# A minibinder interface with a DUF1805 domain-containing protein

The target was a DUF1805 domain-containing protein.

Target sequence: MVVYVSLSIIVVKLIKQEGKKFFGIKVDLGNAPLLIIKGESGYVMCGYLNINVAEKLGDIAAMVRGVKTIDEILDKEIYAVTSKAKELGIREGMKVHEILKLL

Starting binder sequence: MNKEIEELRRELLEEAKKNEEVKMSEEEIEEIFEEARESSKGMSPEAKRALYTILKRALASYKEQKPDDEEAKANLLIARIKIKAILIVLKEQQ

Predicted complex (target, then binder):
Amino acid sequence: MVVYVSLSIIVVKLIKQEGKKFFGIKVDLGNAPLLIIKGESGYVMCGYLNINVAEKLGDIAAMVRGVKTIDEILDKEIYAVTSKAKELGIREGMKVHEILKLL
Amino acid sequence: MNKEIEELRRELLEEAKKNEEVKMSEEEIEEIFEEARESSKGMSPEAKRALYTILKRALASYKEQKPDDEEAKANLLIARIKIKAILIVLKEQQ
Repeated sequence: MVVYVSLSIIVVKLIKQEGKKFFGIKVDLGNAPLLIIKGESGYVMCGYLNINVAEKLGDIAAMVRGVKTIDEILDKEIYAVTSKAKELGIREGMKVHEILKLL
Repeated sequence: MNKEIEELRRELLEEAKKNEEVKMSEEEIEEIFEEARESSKGMSPEAKRALYTILKRALASYKEQKPDDEEAKANLLIARIKIKAILIVLKEQQ
């Protein structure tokens, strides 16, 4: 695993779980960072995403909040989901690590 | 190629200068470009595509954000400028 120094505007972390690969990404945007875990088909994001826009675009997407690091995302509860994410069984209240395989 | 990228950079500089709430100098914008290039140069093509996709979603979401005060408005404008700068850098690296 390659970890960039915290002085970088963009930090990418490879996450492997159950034989699948995910990209954890943190982008320093000033006041609050953009934080995401992106899988092959979908993603989980903290901040900067409007769930209605993701819904309109047909994304498999879920939102969390209150995180400052990529690793913190894994234990957070999902508070909003797109209809495409619901079709896969992703629900509000679930923790991210429980549904990574579905992304 | 270079001409398209320079036009995008010029457009972003003009946008940044127009924002009265956030007055960013040309030097500050160039610093953002430099940091984006350094942060992204070691990324795999797959990671860059993931980042590009997500930043496009964040940018699309901006039209729906309605900040309540001047500080929140300024913070969103700064974030939008940074997102656009990173997208330009990723396009440059294709």

All complexes described here were modelled, and all binding outcomes are predictions drawn from them rather than measurements.

## Binder helix 2 and the adjoining loop

In round 1, the binder changes E35→D and I83→Y left predicted target engagement comparable to that of the starting design. In helix 2, the shorter D35 still rested against target I9 and added a hydrogen bond to its backbone. In helix 4, Y83 met target L29 as isoleucine had, while binder K82 gained contacts with target I9 and the D28 backbone. These additions brought no evident benefit, and the starting sequence remained the working design.

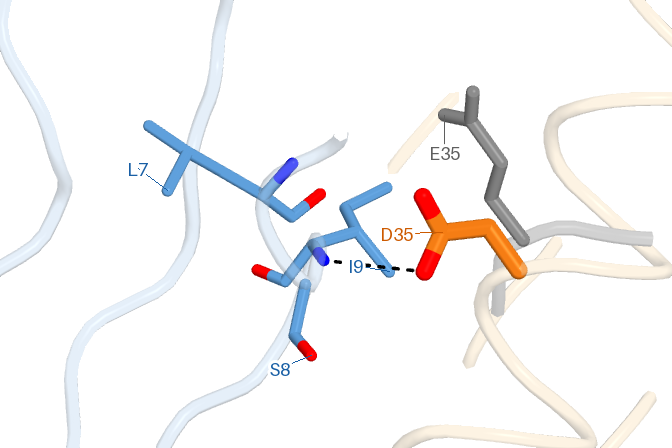
E35→D beside target L7, S8 and I9, with the old side chain in gray, the new one in orange and target residues in blue. Each close-up shows one of several predicted models, with close polar atoms joined by dashes; the discussion ignores those that don't recur across predictions.

In the S39→Y, K41→S variant of round 2, predicted recognition of the target was poorer. Binder S39, in helix 2, had hydrogen-bonded to the backbone of target I9 and I10. Tyrosine gave up those bonds, lying against I10 and V11 and bonding to the V12 backbone instead. Loop position 41 made no lasting contact in either form. A small hydroxyl side chain may fit this stretch of backbone better.

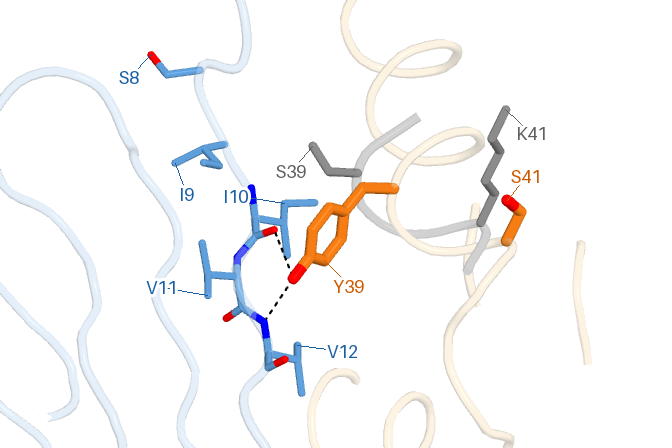
S39→Y and K41→S, shown with target residues S8 through V12.

In round 3, M43→F with Y62→L made the modelled interaction stronger. In the loop, methionine had touched only target V12, whereas F43 covered both I10 and V12. In helix 3, L62 reached target Y48 where tyrosine had found no stable partner, and binder A58 now met target L34. Broader hydrophobic contact plausibly helped, although neither change was tested alone. Both entered the working design.

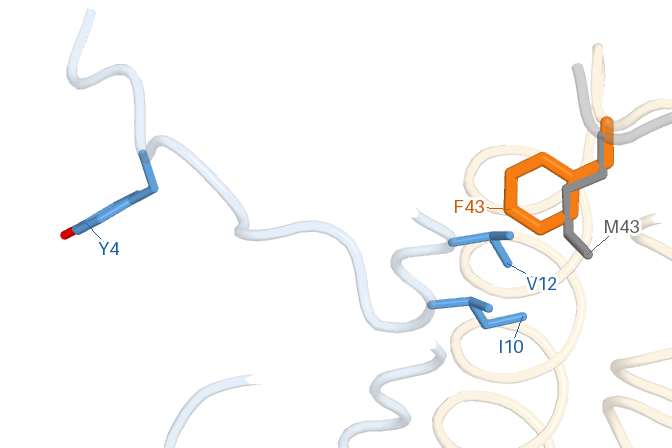
M43→F near target Y4, I10 and V12.

## Binder helix 3 and its neighbours

The A47→R, L51→F variant, built from the working design in round 4, was predicted to be much the weaker binder. Both positions lie in helix 3. R47 kept alanine's contact with target F23 and added a bond to the V12 backbone, while F51 extended from target I10 to V12, I25 and V27. The added contacts did not explain the result, though two larger side chains, one charged, may have crowded this nonpolar patch.

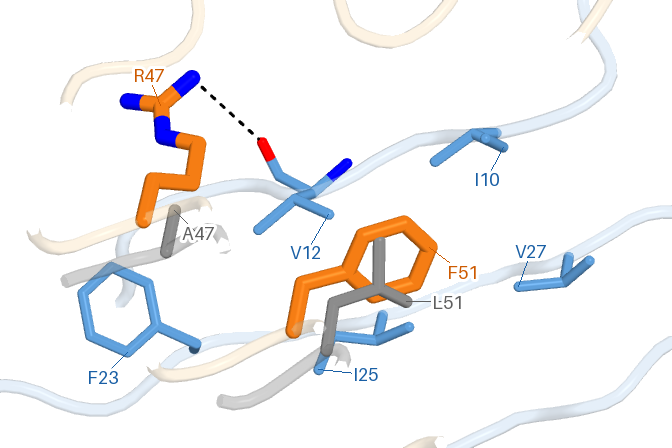
L51→F and A47→R with target I10, V12, F23, I25 and V27.

When R57→H and K82→V were introduced in round 5, the modelled complex was weaker. Binder R57, in helix 3, had lain along target Y43 and L57 and formed a salt bridge with D59. Histidine lost Y43 and offered D59 a hydrogen bond instead. V82 retained lysine's contact with target L29, but binder T53 and I54 lost target K38 and M45, respectively. The missing charge pair may have contributed.

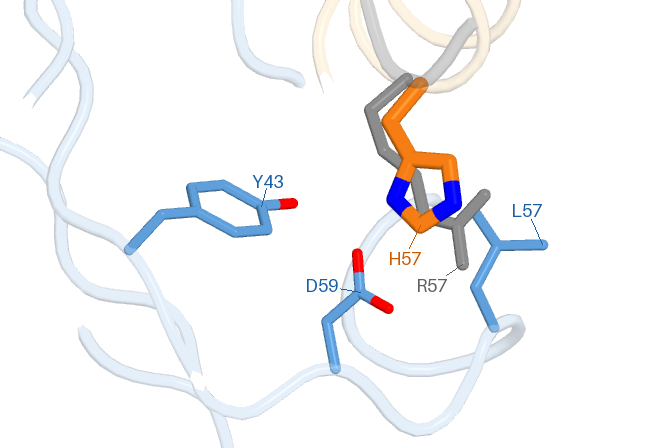
R57→H facing target Y43, L57 and D59.

For E35→H with L62→I, in round 6, predicted binding was essentially unchanged. H35 still touched target I9, and I62 still touched target Y48, which also picked up binder L76 and A79. Both sites seemed to tolerate replacements that preserved their contacts. Neither change was retained.

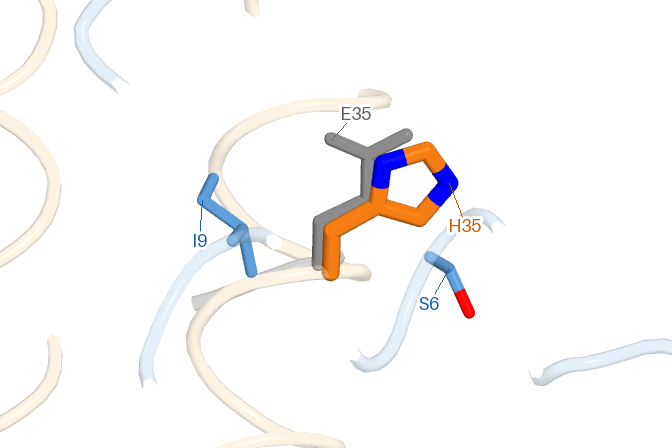
E35→H beside target S6 and I9.

In round 7, the effect of S39→D and L51→K was a large fall in predicted engagement. D39 bonded to target S8, giving up serine's bond to the I9 backbone and its contact with I10. K51 spread from target I10 to V12 and I25, placing a charge among hydrocarbon side chains, which is usually costly. Binder F43, I54 and K82 also lost contacts, suggesting a wider disturbance that either change could have caused.

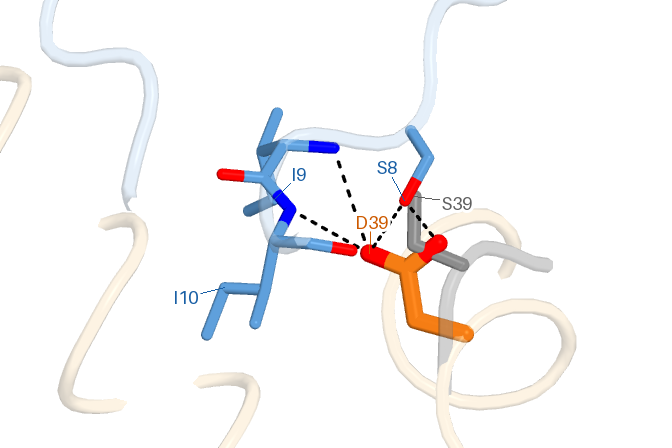
S39→D beside target S8, I9 and I10.

In the R57→G, A58→V variant of round 8, computed recognition was poorer than in the working design. Glycine lost all of arginine's contacts with target Y43, L57 and D59, and may also have destabilized helix 3. V58 kept target L34 and reached M45, but binder I54 lost M45 and binder S61 no longer rested against target N50. As in round 5, the decline coincided with loss of the salt bridge.

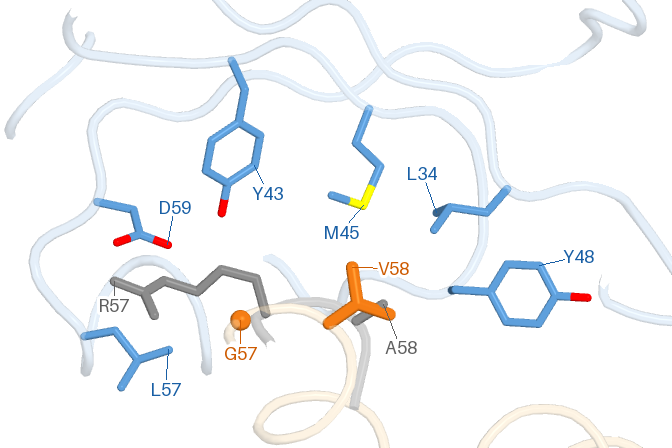
A58→V and R57→G with target L34, Y43, M45, Y48, L57 and D59.

## The target's D28 loop and nonpolar strands

Relative to the working design, E7→K with K82→R made the predicted interaction stronger in round 9. Binder K82 had touched only target L29. Arginine kept that contact and engaged target D28 through a salt bridge and a backbone hydrogen bond, a pairing well suited to its broad guanidinium group. Position 7, in helix 1, had no persistent contact before or after, although an effect of its charge reversal could not be excluded. Both changes were carried forward.

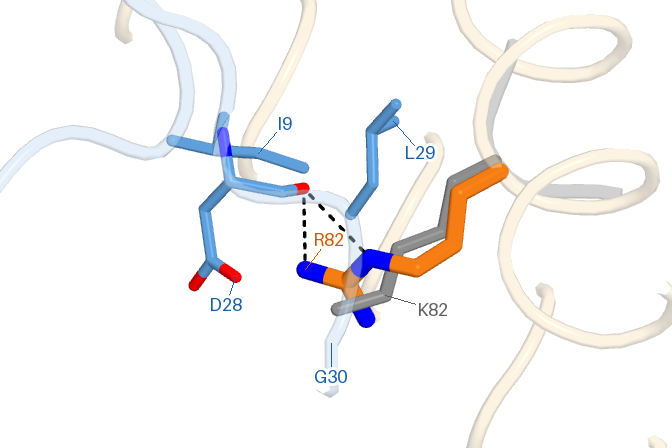
K82→R near target I9, D28, L29 and G30.

Built from this new working design, the L51→V, Q65→E variant of round 10 was predicted to bind about equally well and was not retained. The smaller valine preserved leucine's contacts with target I10 and I25. Loop residue E65 grazed target N50, where glutamine had had no regular partner. Binder L55 gained target V27 while binder A50 lost target K38, possibly an even exchange.

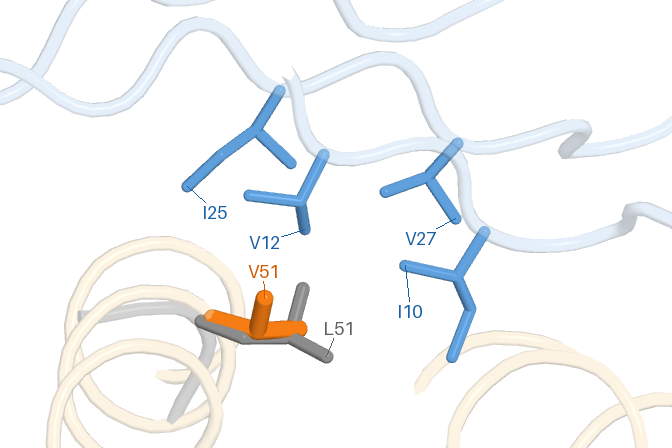
L51→V among target I10, V12, I25 and V27.

When L51→M and L55→I were introduced into helix 3 in round 11, the computed complex was weaker. M51 met target I10 and I25 as leucine had, and position 55 still only brushed target V27 and L34. Binder A50 lost target K38, but that had also happened without penalty in round 10, so the contacts left the decline unexplained.

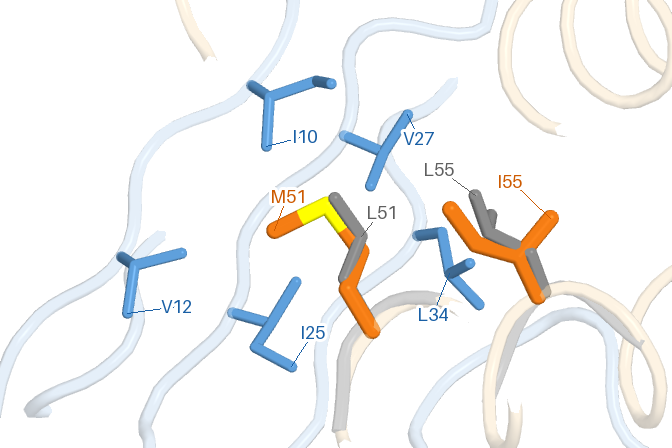
L51→M and L55→I with target I10, V12, I25, V27 and L34.

## Beyond the rim of the interface

With M1→P and E26→D, in round 12, predicted binding stayed about the same. Neither the binder's first residue nor position 26 in helix 2 held a contact with the target in either form, which probably accounted for the result. The working design stood.

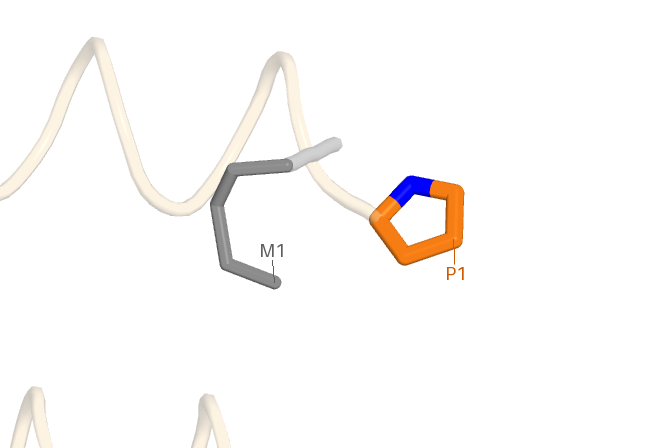
M1→P, with the old binder overlaid on the new pose and no target residue near enough to draw.

In round 13, L13→K and L77→S had no appreciable effect on predicted engagement. These positions, in helices 1 and 4, made no sustained target contact with either hydrophobic or polar side chains. Neither change was kept.

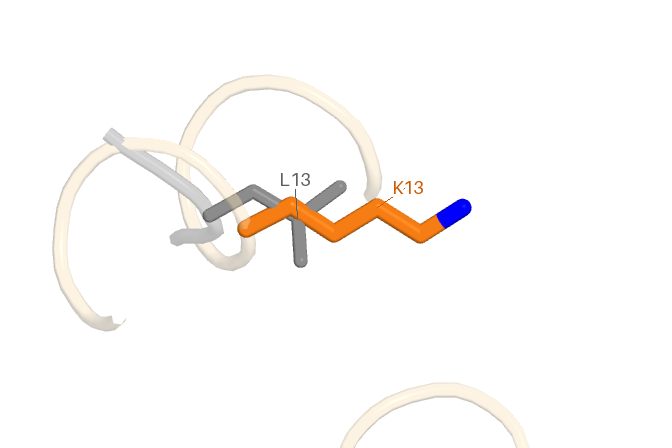
L13→K, with no target residue close enough to show.

## Contacts around target I10 and L29

In the F43→W, A79→Q variant of round 14, predicted recognition was far poorer. W43 touched target I10 and V12, as phenylalanine had. In helix 4, A79 had sat against target L29 and Y48; glutamine hydrogen-bonded to Y48 but lost L29. Excess bulk at either site, or a polar group in place of a snug methyl, could have been responsible.

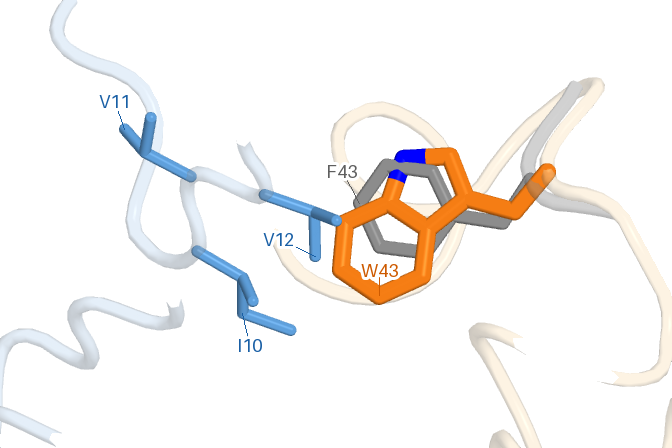
F43→W against target I10, V11 and V12.

In round 15, M24→I with F43→L made the modelled interaction neither clearly stronger nor weaker, and the working design was kept. Loop position 24 remained out of contact. L43 held target V12 but lost I10, while binder S39 regained its bond to the I10 backbone. Binder A50 and R82 lost packing against target K38 and D28, respectively. An aromatic ring at position 43 therefore appeared dispensable here.

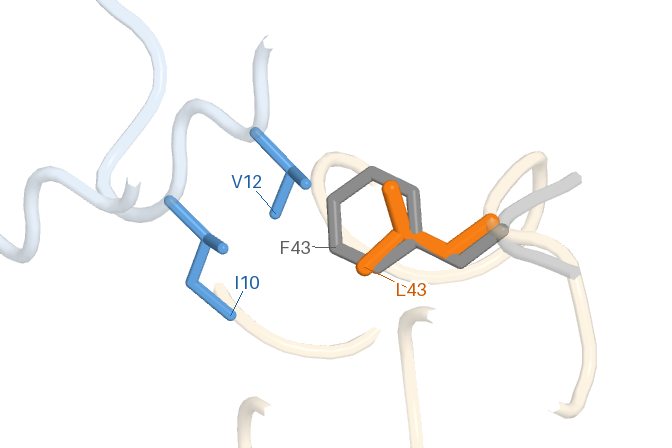
F43→L against target I10 and V12.

The R82→K, I86→S variant of round 16 was predicted to be a weaker binder than the working design. Restoring lysine kept target L29 but removed every interaction with D28. Further along helix 4, I86 had packed against target I10, which serine scarcely reached. The result was consistent with round 9, although the lost hydrophobic contact could also have explained it.

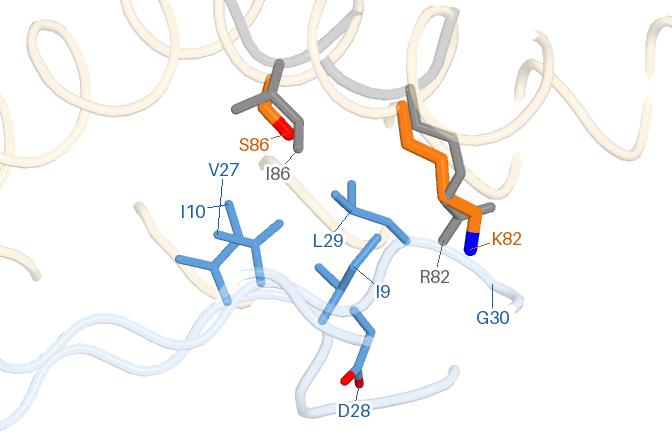
R82→K and I86→S with target I9, I10 and V27 through G30.

When L55→E and R82→A were introduced in round 17, the predicted complex was much weaker, and the binder shifted on the target. E55 lost leucine's faint contacts with target V27 and L34, while A82 left target D28 and L29 for I10. Binder F43 and L51 both lost target I10. A carboxylate near nonpolar strands, removal of the salt bridge, or both may have displaced the binder.

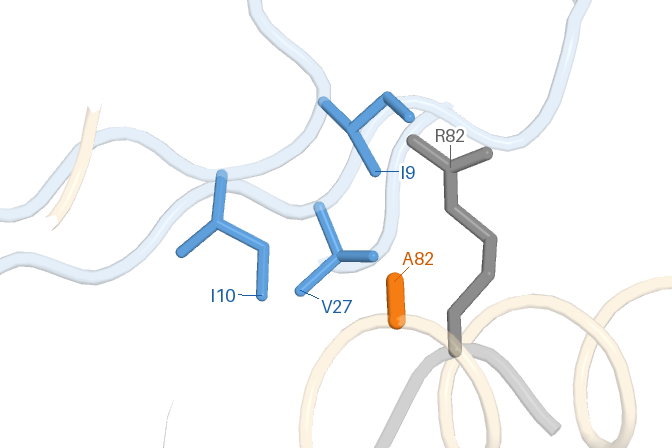
R82→A with target I9, I10 and V27, the old binder overlaid on the new pose.

## What the target wants from a binder

The best design overall came from round 9 and carried E7→K, M43→F, Y62→L and K82→R. It was predicted to bind better than the starting design, and its interface was modelled with confidence.

Final binder sequence: MNKEIEKLRRELLEEAKKNEEVKMSEEEIEEIFEEARESSKGFSPEAKRALYTILKRALASLKEQKPDDEEAKANLLIARIRIKAILIVLKEQQ

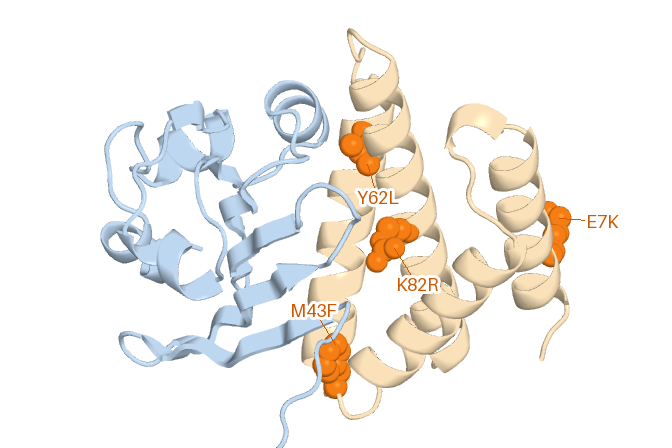
The final complex, with the target in pale blue, the binder in pale orange and side chains that differ from the start as orange spheres.

The predictions favored a hydrophobic centre flanked by salt bridges, although the paired changes make each positional preference an inference. At the centre, they favored moderately sized nonpolar residues on the binder: phenylalanine or leucine at 43 over target V12, leucine or valine at 51 against target I10 and I25, and leucine or isoleucine at 62 against target Y48. Binder A79 and I86 added nonpolar contacts. Binder I54, against target I36, K38, Y43 and M45, and binder S61, bonded to the target N50 backbone, also carried the interface but were never varied.

Around that centre, the predictions favored binder arginines at 57 and 82, paired with target D59 and D28, and a small serine at 39 bonded to the target I9 backbone. Binder position 35 was permissive. They disfavored variants that shortened either arginine, placed charge at binder positions 39, 47, 51 or 55, or added bulk at 39, 47, 51 or 79, as well as the one with tryptophan at 43. Additional contacts alone were no reliable sign of better predicted binding.